User: What surface does the binder cover on this target, a DUF4248 domain-containing protein from Bacteroidaceae?

Target sequence: MKTEKEEAEEEPFVIRPYLKSELAHKYNPHLPLIYAMQKLRGWIRNNKELYDAMYSGGEGKNDHAYSSRQVRLIVKFLDEP

Starting binder sequence: NELKELKKKKKEIKKRFKAVAEIFKEMEDEIQEEAEKDPGKKEKAERDLFELEMLYEKVGAPFDEMLDVVEKKIKEVEQ

Reply: The 79-residue minibinder lays two helices across a mostly helical face. The target offers a largely nonpolar stretch at P32, L33, I34, Y35 and M37, and a basic area at R41, R45 and the loop residue K61, with Y51 and H64 nearby. Every structure and outcome here comes from computational prediction rather than measurement.

User: In the first trial, does D68V bring about stronger binding than the starting design has?

Reply: No, predicted binding weakens sharply. D68, on the binder's second helix, forms salt bridges with target R45 and K61, and hydrogen-bonds to and rests against Y51. Valine can supply neither the charge nor the hydrogen bond, which probably explains why the variant cannot be placed reliably on the target.

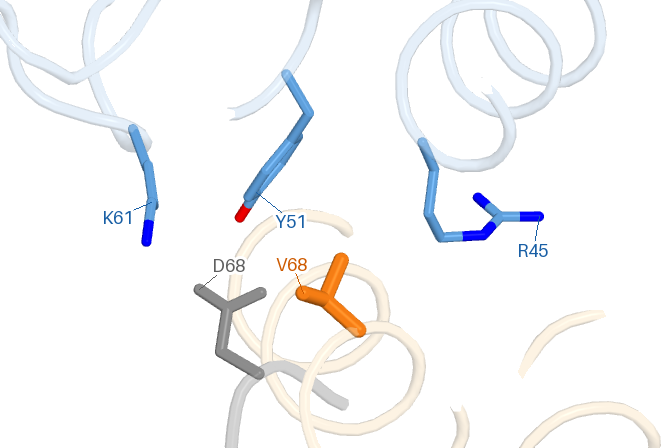
D68V beside target R45, Y51 and K61, with the old side chain gray, the new one orange and the target's residues blue. Dashes in these pictures mark polar contacts in a single prediction; the description keeps to bonds found in a majority of the models.

User: Would swapping the starting design for the E53V variant improve it?

Reply: Yes, a predicted improvement. On the second helix, E53 hydrogen-bonds to target S21 and lies against S21, L33 and M37. Valine gives up the hydrogen bond but still touches those residues, and a nonpolar group probably suits L33 and M37 better than a partly buried charge. Binder E28 gains contact with P32 and a hydrogen bond to the I34 backbone, and binder L49 reaches L33, while binder E57 loses a backbone hydrogen bond to R41. E53V is carried forward in the best design so far.

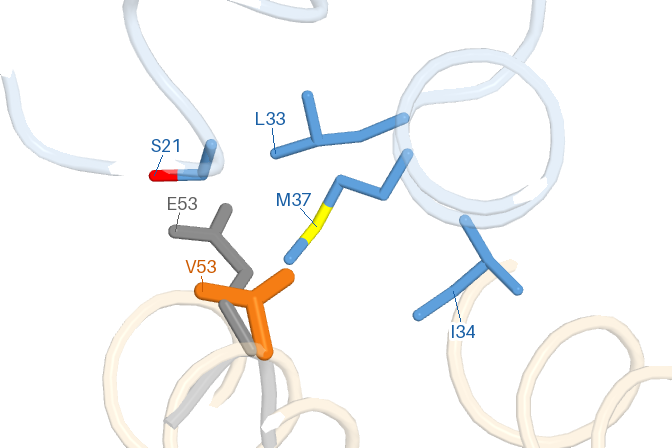
E53V with target S21, L33, I34 and M37.

User: What is the verdict on L67W: tighter, looser or the same?

Reply: Looser, by prediction. Both side chains lean on target R45 from the second helix. With tryptophan, binder E57 gains a hydrogen bond to target H64, but the E57 salt bridge and G60 backbone hydrogen bond to target R41 disappear, as does the bridge from binder E71 to R45. The bulky ring may disturb the pairing around these arginines.

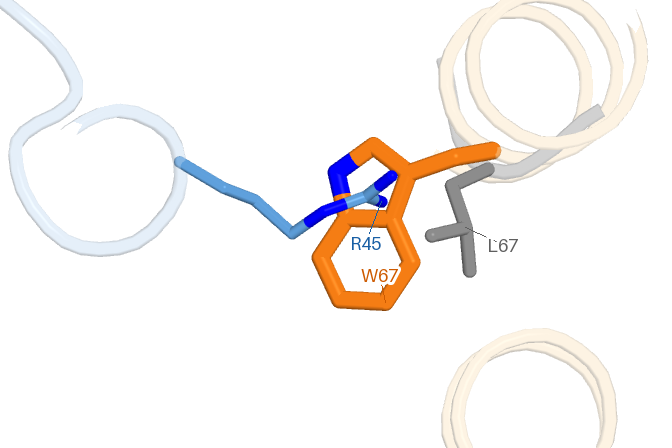
L67W next to target R45.

User: True or false: E71K would boost affinity for the target.

Reply: False; predicted affinity drops steeply. E71, late in the second helix, forms a salt bridge with target R45, and the lysine variant finds no dependable binding arrangement. Turning an attraction into a repulsion is the likely cause.

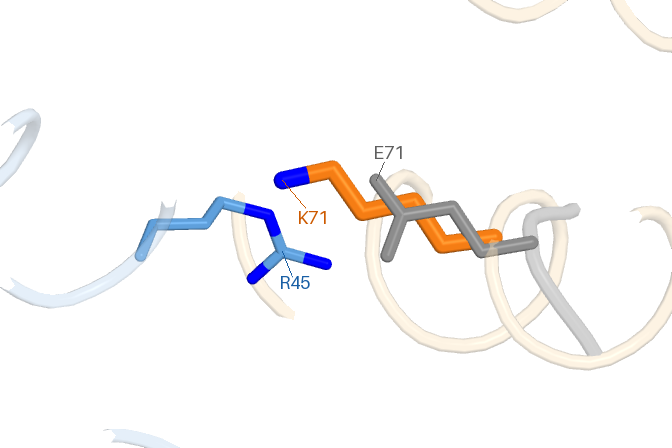
E71K near target R45, with the variant laid onto the earlier design's pose.

User: Does Y56E bind more strongly than the best design so far?

Reply: No, it is predicted to bind far more weakly. Y56 on the second helix covers target I34 and M37, and with glutamate the model cannot settle on how the proteins meet. A charged group is presumably a poor substitute for a broad ring against these oily side chains.

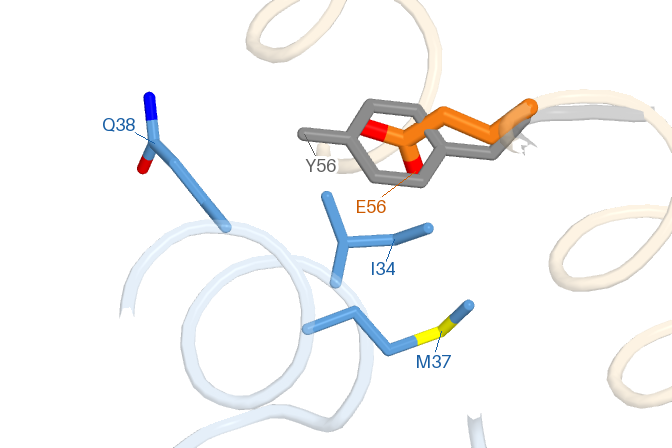
Y56E near target I34, M37 and Q38, with the variant laid onto the earlier design's pose.

User: Would switching to F24I give a better binder?

Reply: No, the prediction is a sideways move. Isoleucine sits against target I34 from the first helix, as phenylalanine does. Binder K25 gains contact with I34 and Y56 with Q38, while binder A61 and D64 lose touch with target N62 and K61, respectively. An aromatic ring appears unnecessary here, and F24 stays.

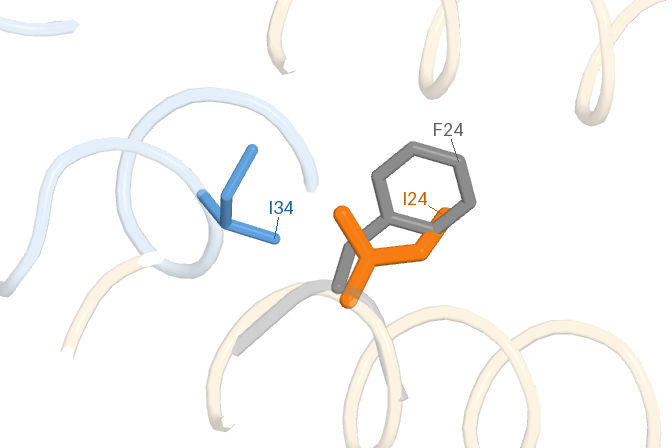
F24I against target I34.

User: And K11E: tighter, looser or the same?

Reply: About the same, as modelled. Position 11 on the binder's first helix makes no lasting contact with the target as either residue, which probably explains why reversing its charge matters so little. The mutation is not kept.

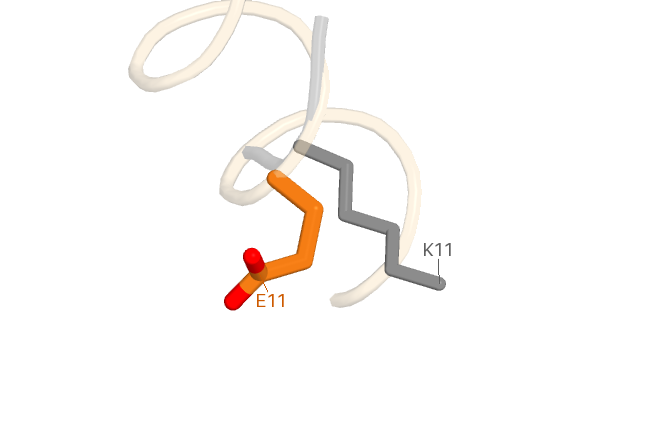
K11E, with no target residue close enough to be drawn.

User: True or false: E71L would raise affinity.

Reply: False; computed affinity goes down. Leucine only grazes target R45, where glutamate forms a salt bridge. The setback is smaller than with lysine, suggesting that removing the attraction hurts and adding repulsion hurts more.

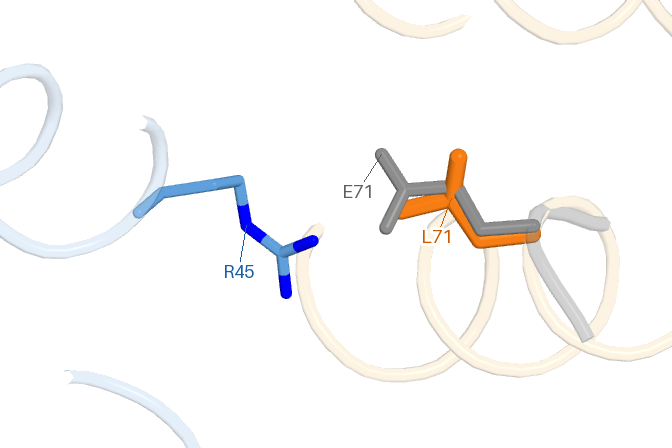
E71L beside target R45.

User: Does F24Y strengthen binding?

Reply: No; predicted binding roughly matches the best design so far. Tyrosine keeps the contact with target I34, and binder K25 joins it there. Binder E57 trades its salt bridge with R41 for a hydrogen bond to the target's S21 backbone. The added hydroxyl seems tolerated without benefit, so phenylalanine remains.

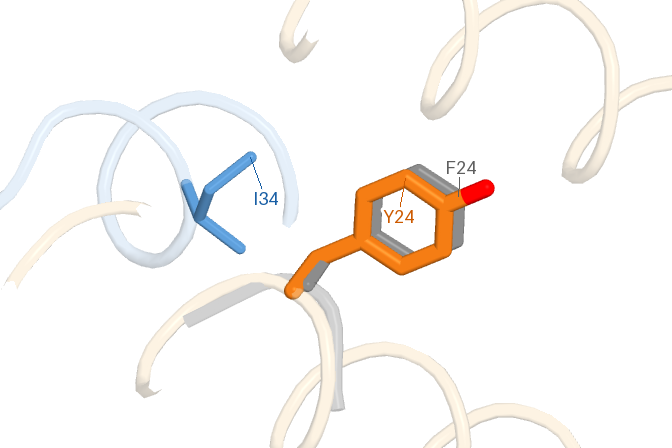
F24Y against target I34.

User: Would the P62V variant be a step up?

Reply: No, it is predicted to be a lateral change. Neither residue at this second-helix position engages the target consistently. Binder V53 loses contact with S21, and E57 its salt bridge with R41, at no evident cost. Replacing a proline often steadies a helix, but no gain shows here, and P62 stays.

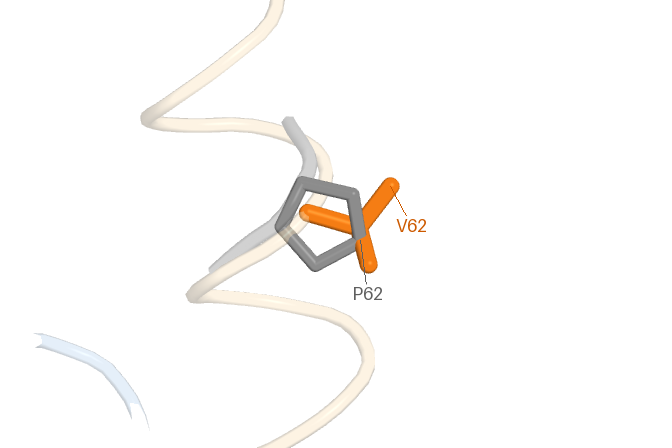
P62V, with no target residue near enough to be drawn.

User: What is the verdict on E65D?

Reply: The same predicted binding, more or less. In the best design so far, E65 on the second helix only brushes target K61, whereas aspartate forms a salt bridge with it. That bridge may add little because binder D68 already pairs with this lysine. The mutation is dropped.

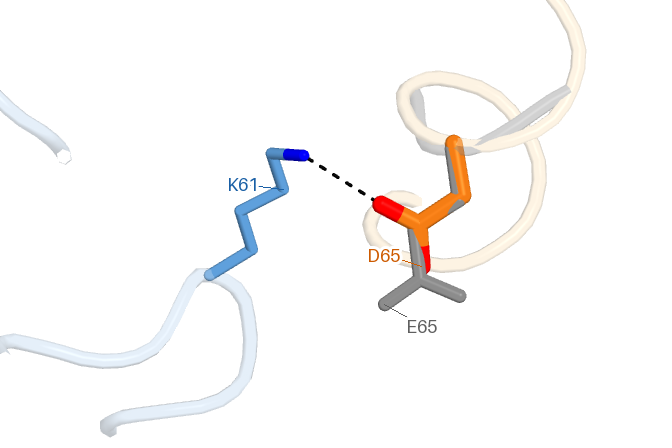
E65D beside target K61.

User: True or false: D68K would increase affinity.

Reply: False; modelled affinity falls a long way. Aspartate's links to target R45, K61 and Y51 give way to a positive charge close to K61. Binder D64 also loses its bridge to R45, G60 its backbone hydrogen bond to R41, and A61 its contact with target K61. Together with the valine result, this suggests that the site needs the carboxylate.

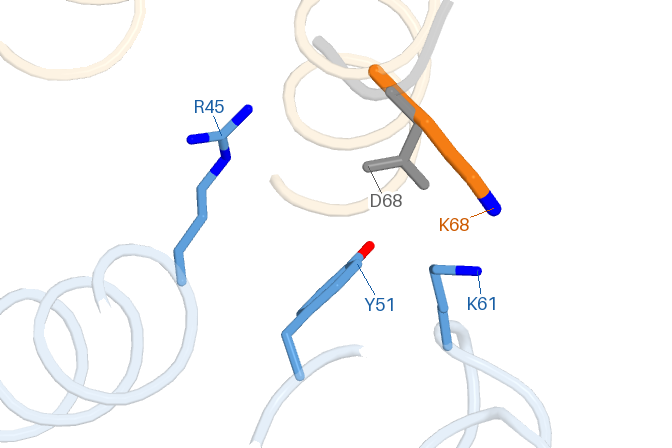
D68K among target R45, Y51 and K61.

User: Does L49M make binding stronger?

Reply: No, computed binding is essentially unchanged. Leucine and methionine both rest on target L33 from the second helix. They are nonpolar and similar in size, so they probably do the same job. L49 is retained.

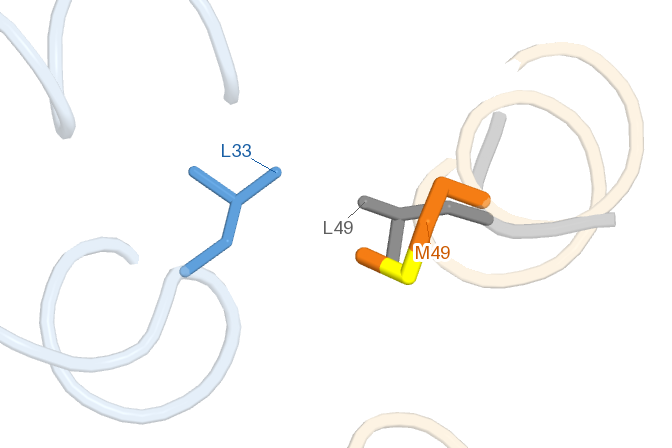
L49M against target L33.

User: Would trading the best design so far for F24W improve it?

Reply: No, it is a major predicted setback. Tryptophan still meets target I34. Binder E22 loses its hydrogen bond and other contact with Y35, while binder K75 comes against target K48. These changes do not clearly account for so large a drop. Since isoleucine, phenylalanine and tyrosine perform alike, tryptophan may simply be too big.

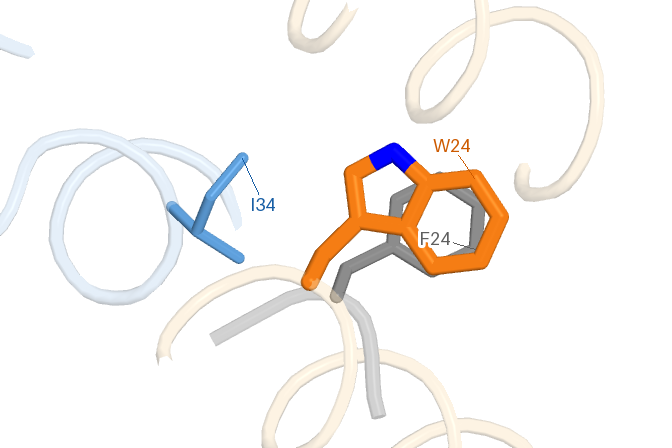
F24W against target I34.

User: Is D64N tighter, looser or the same?

Reply: Tighter, according to the prediction. Binder D64, on the second helix, forms salt bridges with target R41 and R45 and touches K61, whereas asparagine hydrogen-bonds to R41. Binder E57 gains contact with target H64 and loses it with K20, and binder E22 loses its hydrogen bond and close fit with Y35. The contacts do not explain the gain, though a neutral amide might ease the crowding of negative charge beside binder E65 and D68. D64N joins E53V in the best design so far.

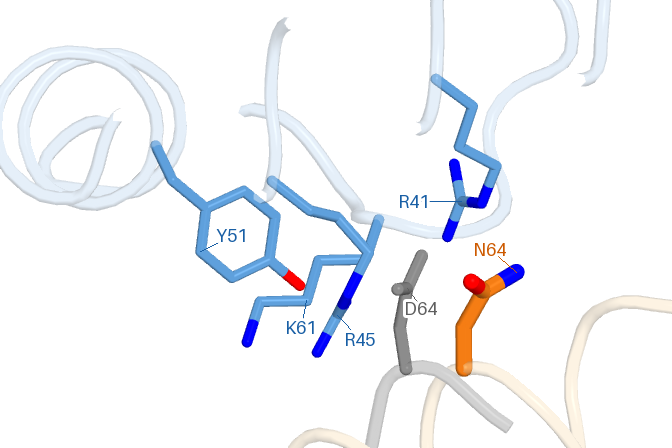
D64N with target R41, R45, Y51 and K61.

User: True or false: F17D would boost affinity.

Reply: False; expected affinity is much lower. F17 on the first helix now lies against target Q38. Aspartate forms a salt bridge with R41 instead, and binder E57 loses contact with target H64. The new bridge apparently cannot replace the ring, which may also help hold the binder's helices together.

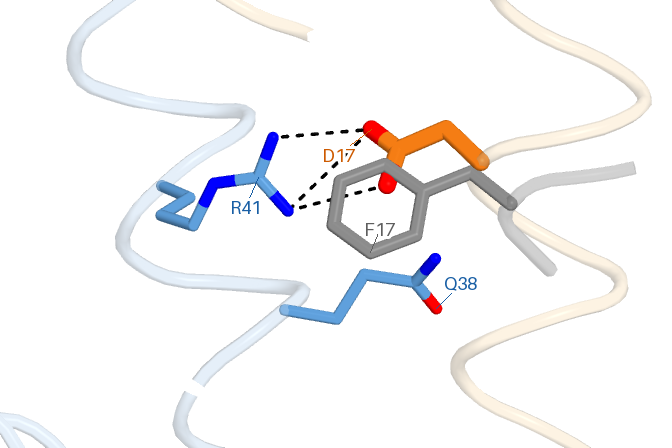
F17D near target Q38 and R41.

User: Does E22A give stronger binding than the best design so far?

Reply: No, predicted binding weakens greatly. At this first-helix position, glutamate and alanine alike only skim target Y35. Farther away, binder N64 exchanges its hydrogen bond to R41 for a backbone hydrogen bond with R45. That exchange might contribute, but the local contacts leave the drop unexplained.

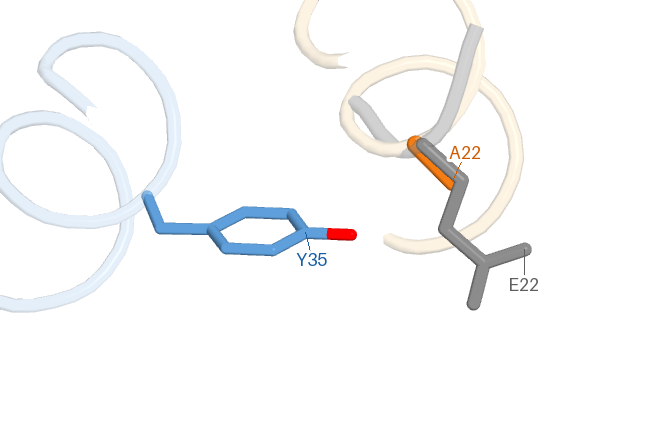
E22A near target Y35.

User: Would moving to M54R be an improvement?

Reply: No, a large setback is predicted. M54 on the second helix nestles against target H64, while arginine keeps no regular contact with the target, and the binder shifts position. A long, charged side chain probably fits poorly beside this loop histidine.

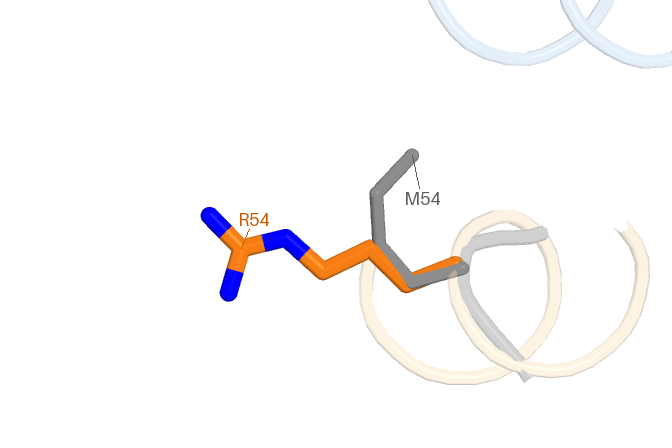
M54R, with the old binder laid onto the new pose and no target residue close enough to be drawn.

User: Which design comes out best overall?

Reply: The one carrying E53V and D64N. It is predicted to bind far better than the starting design, and its interface is modelled with confidence.

Final binder sequence: NELKELKKKKKEIKKRFKAVAEIFKEMEDEIQEEAEKDPGKKEKAERDLFELVMLYEKVGAPFNEMLDVVEKKIKEVEQ

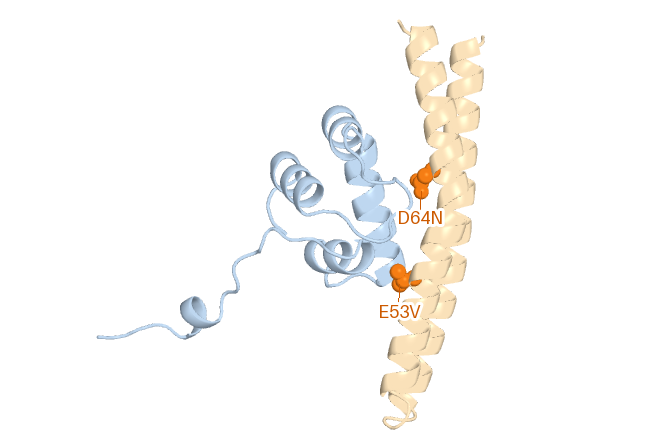
The whole final complex, with the target pale blue, the binder pale orange and the side chains changed from the start as orange spheres.

User: So what does this target want from a binder?

Reply: The predictions favor nonpolar cover for the target's L33, I34 and M37. On the binder, that means valine over glutamate at 53, tyrosine over glutamate at 56, leucine or methionine at 49, and phenylalanine, isoleucine or tyrosine at 24. They also favor keeping F17 against target Q38 and M54 against target H64. Binder E28 hydrogen-bonds to the backbone of L33 and I34, though no trial tests it.

At the basic area, they favor precisely placed acids: binder D68 among target R45, K61 and Y51, and E71 facing R45. More negative charge is not always preferred, since asparagine beats aspartate at binder position 64 and the salt bridge from E65D brings no gain. E22 is worth keeping for reasons that remain unclear, while positions 11 and 62 tolerate the substitutions tried.

The predictions argue against lysine or nonpolar replacements at 68 and 71, against charged replacements at 17, 54 and 56, and against tryptophan at 24 or 67.